# Fitting a nanobody to a Cro/C1-type helix-turn-helix domain

The chemical problem here is a surface where greasy side chains, exposed backbone and charges of both signs lie close together. A binder has to cover the nonpolar parts while giving any polar group it buries a partner. The target is a Cro/C1-type HTH DNA-binding domain-containing protein from Bacillaceae, possibly just one domain of it, and the binder is a nanobody. Every structure and every effect on binding below is computed, with nothing measured.

Target sequence: MRTRTYRLSIDKHLKKSSMSQNELARRLSMTSGNLSVLKSRDTVSLKVIARLMDIFELNSMEELFEEIEIK

Starting nanobody: QVQLVETGGGLVQAGGSLRLSCAASGNTSNILFMGWYRQAPGKQRELVAAISIDGDTDYADSVQGRFTISRDNAKNAVYLQMNSLTPEDTAVYFCNAMTNVGPGGQIYPFYWGQGTQVTVSS

Folding the sequences together gives this model.
């Protein structure tokens, strides 16, 4: 039985909405550098998730994550 | 692995209240968020309310002010108090937990309960 796991994936939504990373950083009230750090971090806050869901008009936190396969 | 058990669904008259409960068991120390989603027939499953391990909450606009999420850390349980219910709240409600595992904590498994039906009659 393989385990379904997820990784935070912002770039997919940037492409879908034709939004630059600079524009997303502006909407999040952070620098582009801090947004790049966020994309690589090992934790994410509920506030950031809620803001991303609002910006990308999402109904589920899972939409912010891409499924990855672990062997 | 985390197991989630939901209770408290049922039939209620419009204007009434229900309280949903969700107990988590298994490897619960890695839970970042717990929450409730709902799915009405023909609609996408949507986040209703979430609560972090630190107690921060978030609510969908459609339930803000009517629903309250809370948690009991000792029991690894979350609750959804639903007041002023309307027929538009009719849905299957799912408990959810998001965890943080893996190297560097970049892997976020999601766990779901089986769902509990909430039906609000006019």
């Amino acid at each position: 039985m393989r385990t379904r796991t997820y990784r935070l994936s912002i770039d997919k939504h940037l492409k879908k909405s034709s939004m630059s990373q600079n524009e997303l950083a502006r909407r999040l009230s952070m620098t582009s550098g801090n947004l790049s750090v966020l994309k690589s971090r090992d934790t994410v806050s509920l506030k950031v998730i809620a803001r991303l869901m609002d910006i990308f008009e999402l109904n589920s936190m899972e939409e912010l994550f891409e499924e990855i396969e672990i062997k | 692995q985390v197991q989630l058990v939901e209770t408290g669904g049922g039939l209620v008259q419009a204007g009434g209240s229900l309280r949903l409960s969700c107990a988590a068991s298994g490897n619960t120390s890695n839970i970042l968020f717990m929450g409730w989603y709902r799915q009405a027939p023909g609609k996408q499953r949507e986040l209703v309310a979430a609560i972090s391990i630190d107690g921060d909450t978030d609510y969908a606009d459609s339930v803000q002010g009517r629903f309250t999420i809370s948690r009991d850390n000792a029991k690894n349980a979350v609750y959804l108090q639903m007041n002023s219910l309307t027929p538009e709240d009719t849905a299957v409600y799912f408990c959810n937990a998001m965890t943080n595992v893996g190297p560097g904590g970049q892997i976020y498994p999601f766990y779901w309960g089986q769902g509990t039906q909430v039906t609000v009659s006019s």

Numbering runs sequentially along each chain, without an antibody scheme.

At the start, the nanobody's CDR1, CDR2 and framework meet the target's helical face around Leu46, Met53 and Met61. In CDR3, Tyr108 pairs its backbone with the target's Tyr6 strand, and Phe110 packs on the target's Tyr6, Glu62 and Phe65. Each step mutates the best design so far and is compared with it.

## The CDR2 and CDR3 loops

Step 1 combines Asp56→Met, Ile107→Tyr and Phe110→Ile. Asp56 grazes the target's Leu46, Ile107 rests on its Thr5 and Ile70, and Phe110 sits against its Tyr6, Glu62 and Phe65. The mutations leave the predicted hold on the target looser, with no reliable pose to inspect. Losing a ring that lies against target aromatics is a plausible cause, but the changes can't be separated.

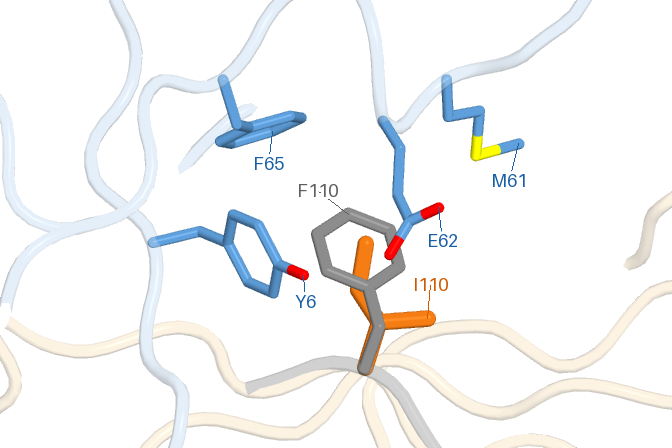
Phe110→Ile overlaid on the earlier pose near Tyr6, Met61, Glu62 and Phe65, with the old side chain gray, the new one orange and target residues blue. The close-ups each come from a single predicted structure, whose polar contacts are dashed; the text follows the consensus of the predictions, so the two can differ.

Step 2 tries Asp56→Ala and Gly104→Lys, where the aspartate brushes the target's Leu46 and the glycine has no steady partner. Once these are introduced, the nanobody is predicted to be a weaker binder. Its placement is uncertain, and the sparse original contacts don't explain the loss.

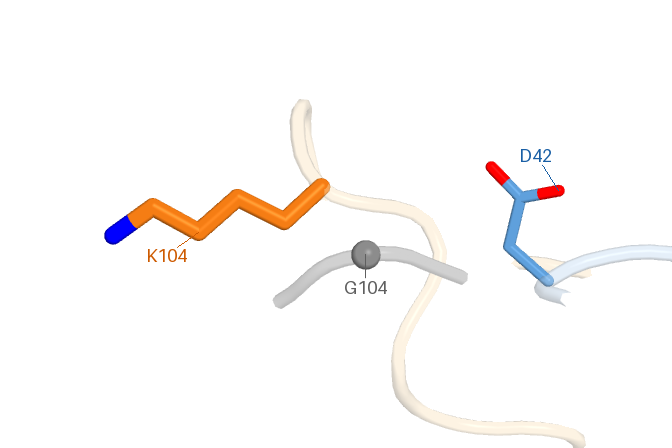
Gly104→Lys overlaid on the earlier pose beside the target's Asp42.

Step 3 is Gln106→Arg, replacing a CDR3 side chain that hydrogen-bonds to the backbone of the target's Ser40. It shifts predicted binding favorably and is carried forward. The arginine packs on the target's Asp42, whose negative charge may suit it. However, it also approaches the target's positive Arg7, and the nanobody's Tyr108 loses its packing on Val44, so the contacts only partly explain the gain.

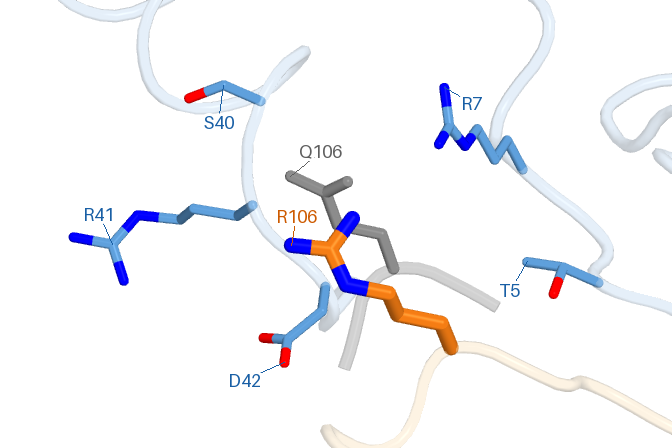
Gln106→Arg among the target's Arg7, Ser40, Arg41 and Asp42.

Step 4 pairs Met98→Phe with Gly104→Lys, both in CDR3. Met98 packs on the target's Phe65, while Gly104 now just reaches its Asp42. The predicted consequence for complex formation is a large loss, and no dependable pose emerges. A rigid ring may not fit where flexible methionine does, though the lysine has now appeared in both this setback and step 2.

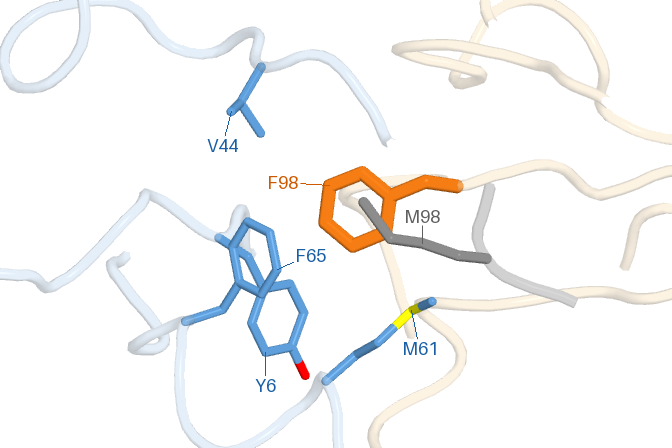
Met98→Phe near the target's Tyr6, Val44, Met61 and Phe65.

## CDR1 and the helical face

Step 5 makes Phe33→Ile in CDR1 and Pro109→Ala in CDR3. Phe33 spreads over the target's Val44, Ser45, Leu46, Ile49 and Met61, whereas Pro109 has no consistent contact. When the pair is modeled, the complex is greatly stabilized, and both mutations are kept.

Ile33 covers only the target's Leu46 and Met61, and Ala109 skims its Thr3 and Arg4. Elsewhere the nanobody's Tyr108 gains a hydrogen bond to the Val44 backbone, Ile107 reaches Ile68 and Gln1 bonds to Thr3, while Phe110 loses touch with Met61. A smaller residue at 33 may let the surfaces settle together, or removing proline may free the CDR3 backbone. Neither mutation can claim the credit alone.

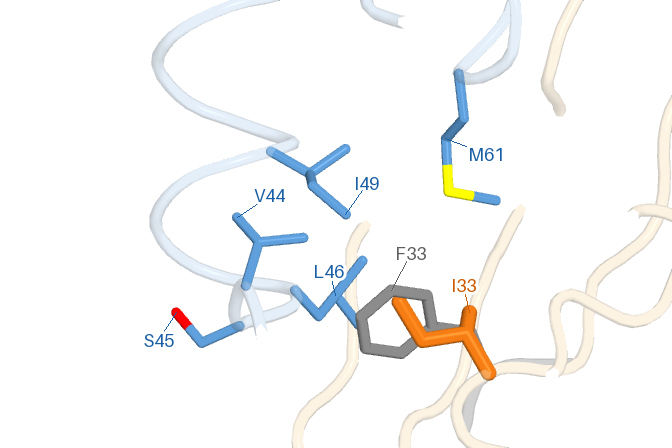
Phe33→Ile against the target's Val44, Ser45, Leu46, Ile49 and Met61.

Step 6 is Ile33→Ser, at the residue that now packs on the target's Leu46 and Met61. Swapped into the best design so far, it impairs predicted binding, so isoleucine stays. Serine makes only glancing contact with Met61 and is probably too small and polar to cover this greasy patch.

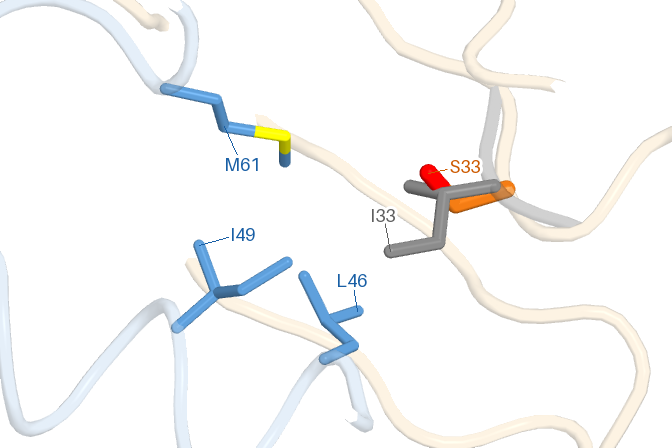
Ile33→Ser facing the target's Leu46, Ile49 and Met61.

## Around the target's Leu46, Phe65 and Thr3

Step 7 tries Thr57→Ile in CDR2, where threonine only grazes the target's Leu46. The predicted hold stays about as it was, and the mutation isn't kept. Isoleucine's contact is just as slight, so the added hydrocarbon seems to have little to bury.

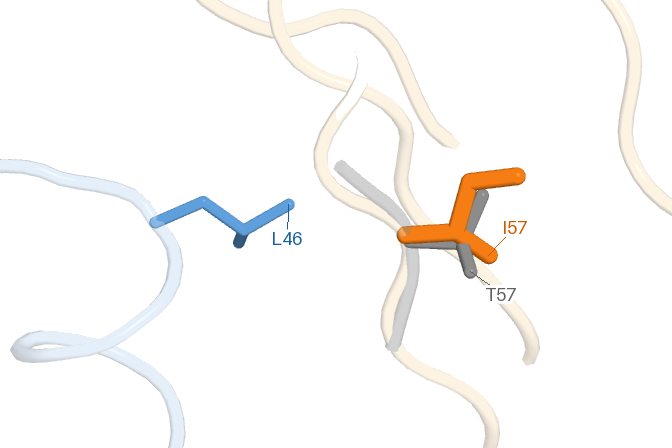
Thr57→Ile beside the target's Leu46.

Step 8 repeats Thr57→Ile and adds Met98→Leu, with Met98 by now packing on the target's Ile49 and Phe65. Once both are in, the nanobody is predicted to bind neither more tightly nor more weakly, and neither is adopted. Leu98 only brushes those partners, and the nanobody's Tyr108 loses its bond to the Val44 backbone. New packing of its Asp56 on the target's Leu46 and its Phe110 on Met61 may compensate.

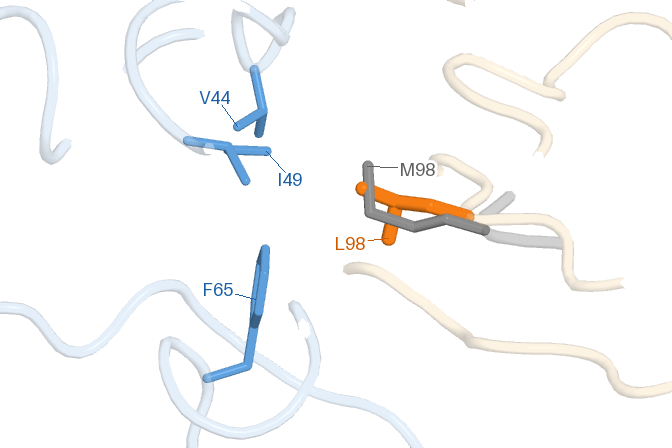
Met98→Leu near the target's Val44, Ile49 and Phe65.

Step 9 is Tyr111→Ile, removing a CDR3 ring that leans on the target's Thr3. This leaves predicted binding roughly where it was, and the tyrosine stays. Ile111 finds no steady partner, and the bond from the nanobody's Gln1 to Thr3 disappears too, suggesting that this end of the target contributes little.

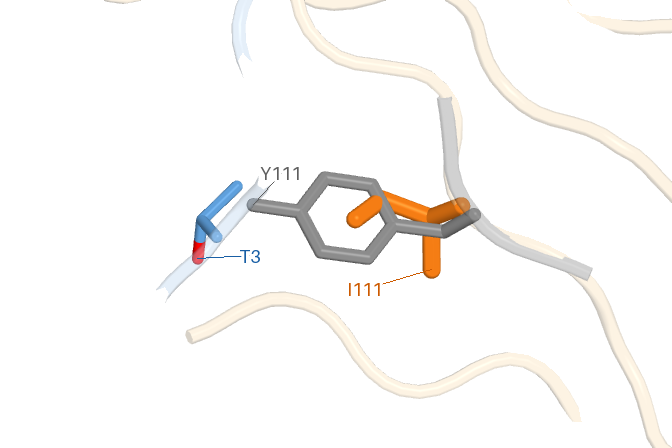
Tyr111→Ile next to the target's Thr3.

## The Ser40 to Thr43 stretch and the strand beside it

Step 10 combines Asp54→Gly, Thr57→Ile and Arg106→Tyr. Asp54 has no steady contact, and Thr57 skims the target's Leu46. Arg106 now lies along the target's Ser40, Arg41 and Asp42, with a backbone hydrogen bond to Asp42. The predicted consequence is a gain, and all three are carried forward.

Tyr106 packs on Ser40 and Arg41, the nanobody's Val101 picks up the target's Thr5, and the CDR2 positions touch no more than before. Removing a positive charge near the target's arginines could help, as could glycine's flexibility in CDR2. Thr57→Ile made no real difference alone, which points toward the other two without choosing between them.

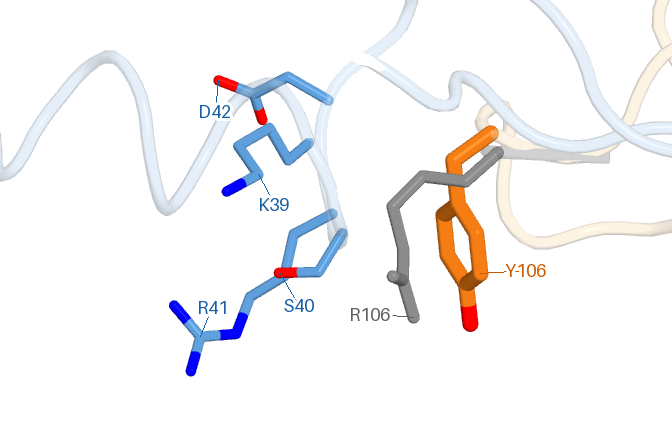
Arg106→Tyr along the target's Lys39, Ser40, Arg41 and Asp42.

Step 11 brings Ile57→Val, Tyr106→His and Phe110→Pro. The old residues respectively graze the target's Leu46, pack on its Ser40 and Arg41, and nestle against its Tyr6, Glu62 and Phe65. In the model, the complex is severely destabilized and has no trustworthy pose. Proline is the likeliest culprit, since it removes the aromatic ring and constrains the backbone close to the strand pairing, but it isn't tested alone.

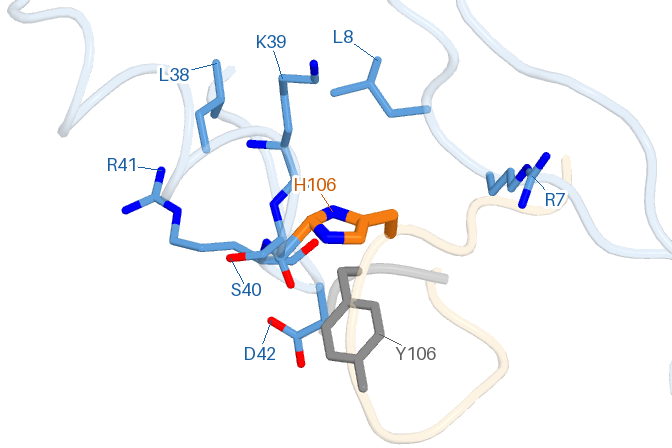
Tyr106→His near the target's Arg7, Ser40, Arg41 and Asp42.

Step 12 tries Ile57→Val again, with Tyr106→Ile and Ile107→Tyr. Tyr106 starts on the target's Ser40 and Arg41, and Ile107 on its Thr5, Ile68 and Ile70. Swapping them in does not appreciably alter predicted binding, so the best design so far stands. Both CDR3 replacements keep those partners and reach the target's Arg7, and Ile106 also meets Asp42. Val57 and Tyr107 are tolerated here, which adds to the suspicion on position 110 in steps 1 and 11.

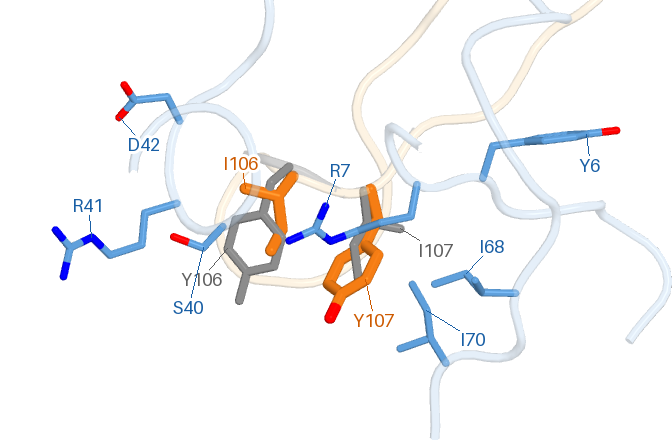
Tyr106→Ile and Ile107→Tyr with the target's Arg7, Ser40, Arg41, Asp42, Ile68 and Ile70.

## The target's helices and aromatic patch

Step 13 pairs Asp58→Met in CDR2 with Phe110→Asn. Asp58 packs on the target's Leu46 and Ala50, and Phe110 on its Tyr6, Glu62 and Phe65. The predicted hold becomes much looser.

Met58 keeps its partners and adds the target's Met53, but Asn110 barely reaches Arg4 and Tyr6. The nanobody's Leu32, Ile33 and Gln44 lose their contacts with the target's Thr43, Met61 and Asn59, respectively. Its Arg45 gains a salt bridge to Glu62 and its Tyr37 packs on Met61, without rescuing the design. The likeliest reading is that a small amide can't replace a ring on this aromatic patch, although Met58 may contribute.

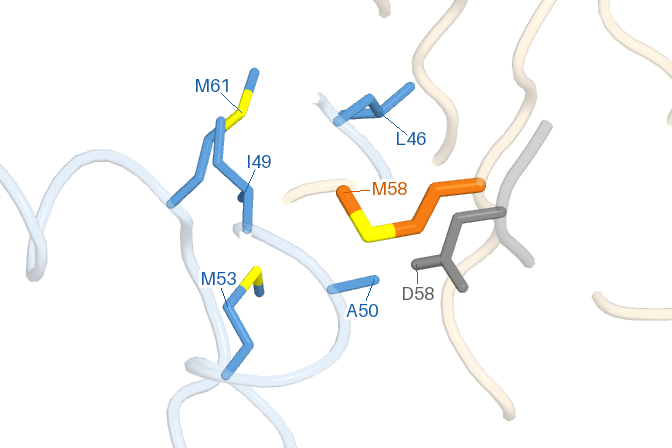
Asp58→Met over the target's Leu46, Ile49, Ala50, Met53 and Met61.

## The CDR3 tip and its neighbors

Step 14 makes Gly105→Ala and Tyr106→Phe. Gly105 hydrogen-bonds through its backbone to the target's Thr43, and Tyr106 lies on Ser40 and Arg41. The nanobody is predicted to be neither a tighter nor a weaker binder, and the pair is set aside. Both interactions survive, so the tyrosine hydroxyl appears dispensable.

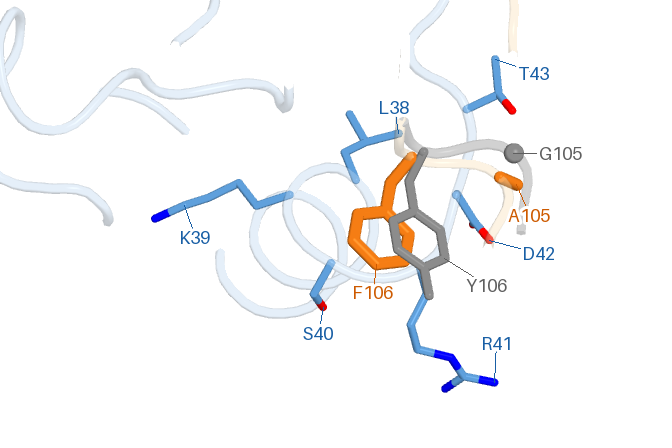
Gly105→Ala and Tyr106→Phe beside the target's Ser40, Arg41, Asp42 and Thr43.

Step 15 combines Asp58→Asn, Gly104→Met and Tyr106→Asn. Asp58 rests on the target's Leu46 and Ala50, Gly104 brushes its Arg41, and Tyr106 covers its Ser40 and Arg41. Together they leave predicted binding about where it was, and none is kept. Asn58 and Met104 retain the old contacts, while Asn106 packs on Arg41 and bonds to the Ser40 backbone. Apparently 58 needs no charge, 104 can carry a side chain and 106 can do without a ring.

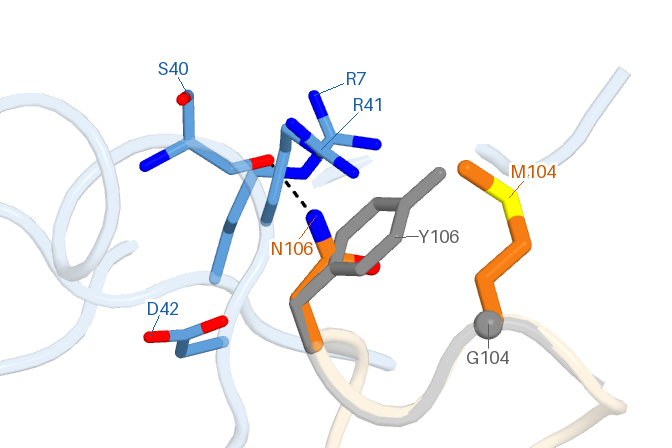
Gly104→Met and Tyr106→Asn near the target's Arg7, Ser40, Arg41 and Asp42.

Step 16 is Gly105→Arg, at the residue whose backbone bonds to the target's Thr43. It makes no real difference to predicted complex formation, so glycine stays. The arginine keeps the backbone bonding and forms a salt bridge with the target's Asp42, and the nanobody's Pro103 meets Ile70. Surface ion pairs often barely repay the cost of shedding water, which may be the case here.

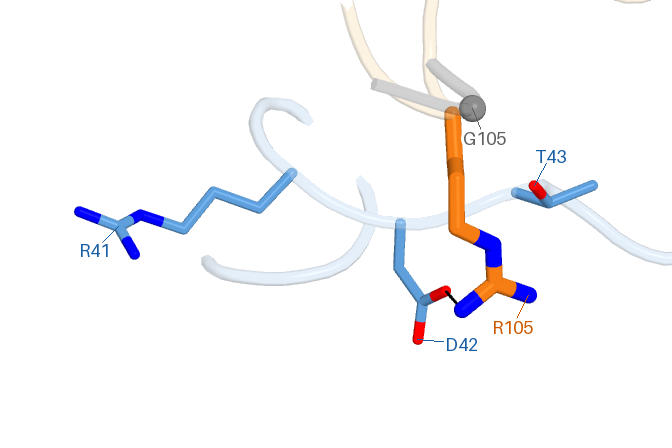
Gly105→Arg by the target's Arg41, Asp42 and Thr43.

Step 17 tries Ile107→Val, shortening a side chain that packs on the target's Thr5, Ile68 and Ile70. The modeled complex is essentially unaffected, and isoleucine is retained. Valine reaches the same partners. Since tyrosine fits too, this spot probably wants nonpolar cover without demanding a particular size.

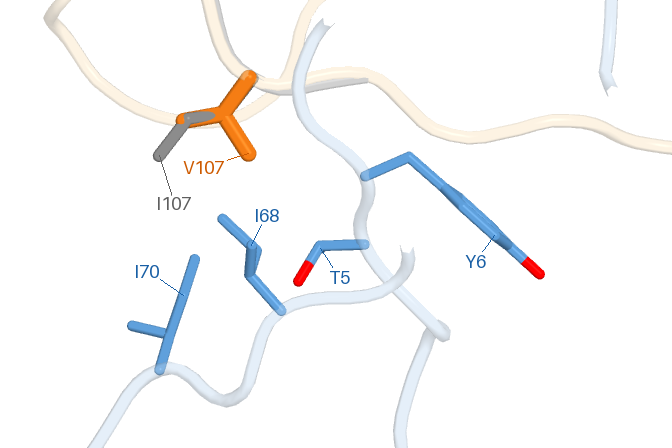
Ile107→Val among the target's Thr5, Tyr6, Ile68 and Ile70.

Step 18 pairs Ile33→Tyr with Gly105→His. Ile33 sits on the target's Leu46 and Met61, and Gly105 bonds to its Thr43. Swapped in, they impair predicted binding and are dropped. His105 preserves the backbone bonding. Tyr33 hydrogen-bonds to the backbone of the target's Val44 and Leu46 and packs on Ser45, Leu46 and Ile49, but gives up Met61. Because 105 accepts alanine and arginine, the bulky ring at 33 is the likelier problem, despite its extra contacts.

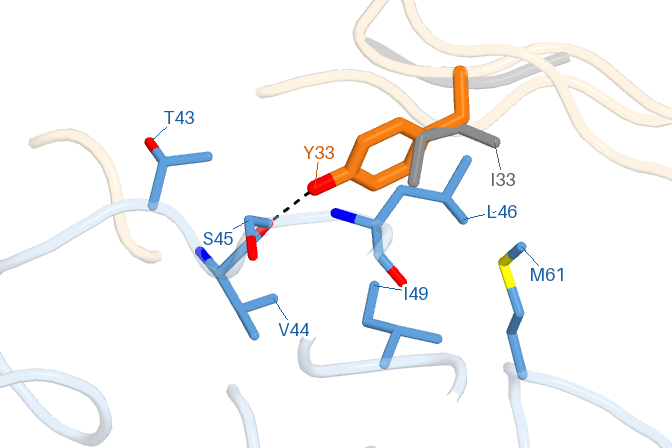
Ile33→Tyr against the target's Val44, Ser45, Leu46, Ile49 and Met61.

## What this target wants from a binder

The best design overall comes from step 10 and carries Phe33→Ile, Asp54→Gly, Thr57→Ile, Gln106→Tyr and Pro109→Ala. It is predicted to bind far better than the start, with a confidently modeled interface.

Final nanobody: QVQLVETGGGLVQAGGSLRLSCAASGNTSNILIMGWYRQAPGKQRELVAAISIGGDIDYADSVQGRFTISRDNAKNAVYLQMNSLTPEDTAVYFCNAMTNVGPGGYIYAFYWGQGTQVTVSS

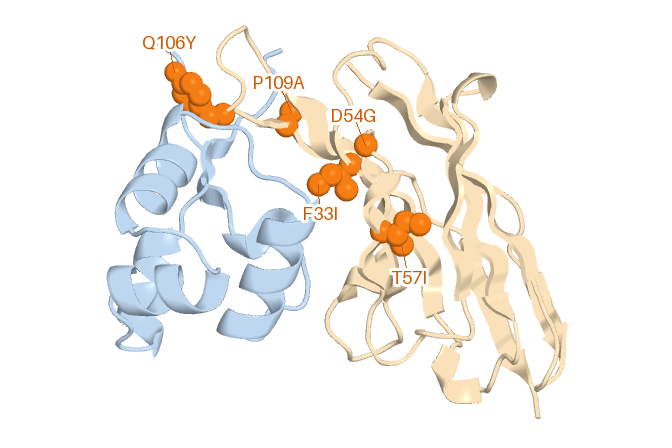
The whole final complex, with the target pale blue, the binder pale orange and the side chains that differ from the start as orange spheres.

The predictions favor a medium-sized aliphatic residue at nanobody position 33, covering the target's Leu46 and Met61. They also favor keeping Phe110 against the target's Tyr6 and Phe65: every design without it fares worse, though each has other mutations too. Methionine or leucine suits 98, beside the target's Ile49 and Phe65, and 107 takes valine, isoleucine or tyrosine over the target's Ile68 and Ile70.

The nanobody's Tyr108 and Leu47 make backbone hydrogen bonds to the target's Tyr6 and Asn59, while its Tyr37 and Trp112 bond to the Met61 backbone and Glu62. These persist from start to finish but are never mutated, so their importance is inferred. Nanobody positions 57, 105, 106 and 111 are more forgiving, with tyrosine, phenylalanine, isoleucine and asparagine all workable at 106.

The predictions argue against serine at 33 and, less directly, against aromatic rings at 33 or 98, lysine at 104 and any loss of Phe110. They favor a close fit on the target's hydrophobic patches over extra hydrogen bonds or salt bridges around the edge.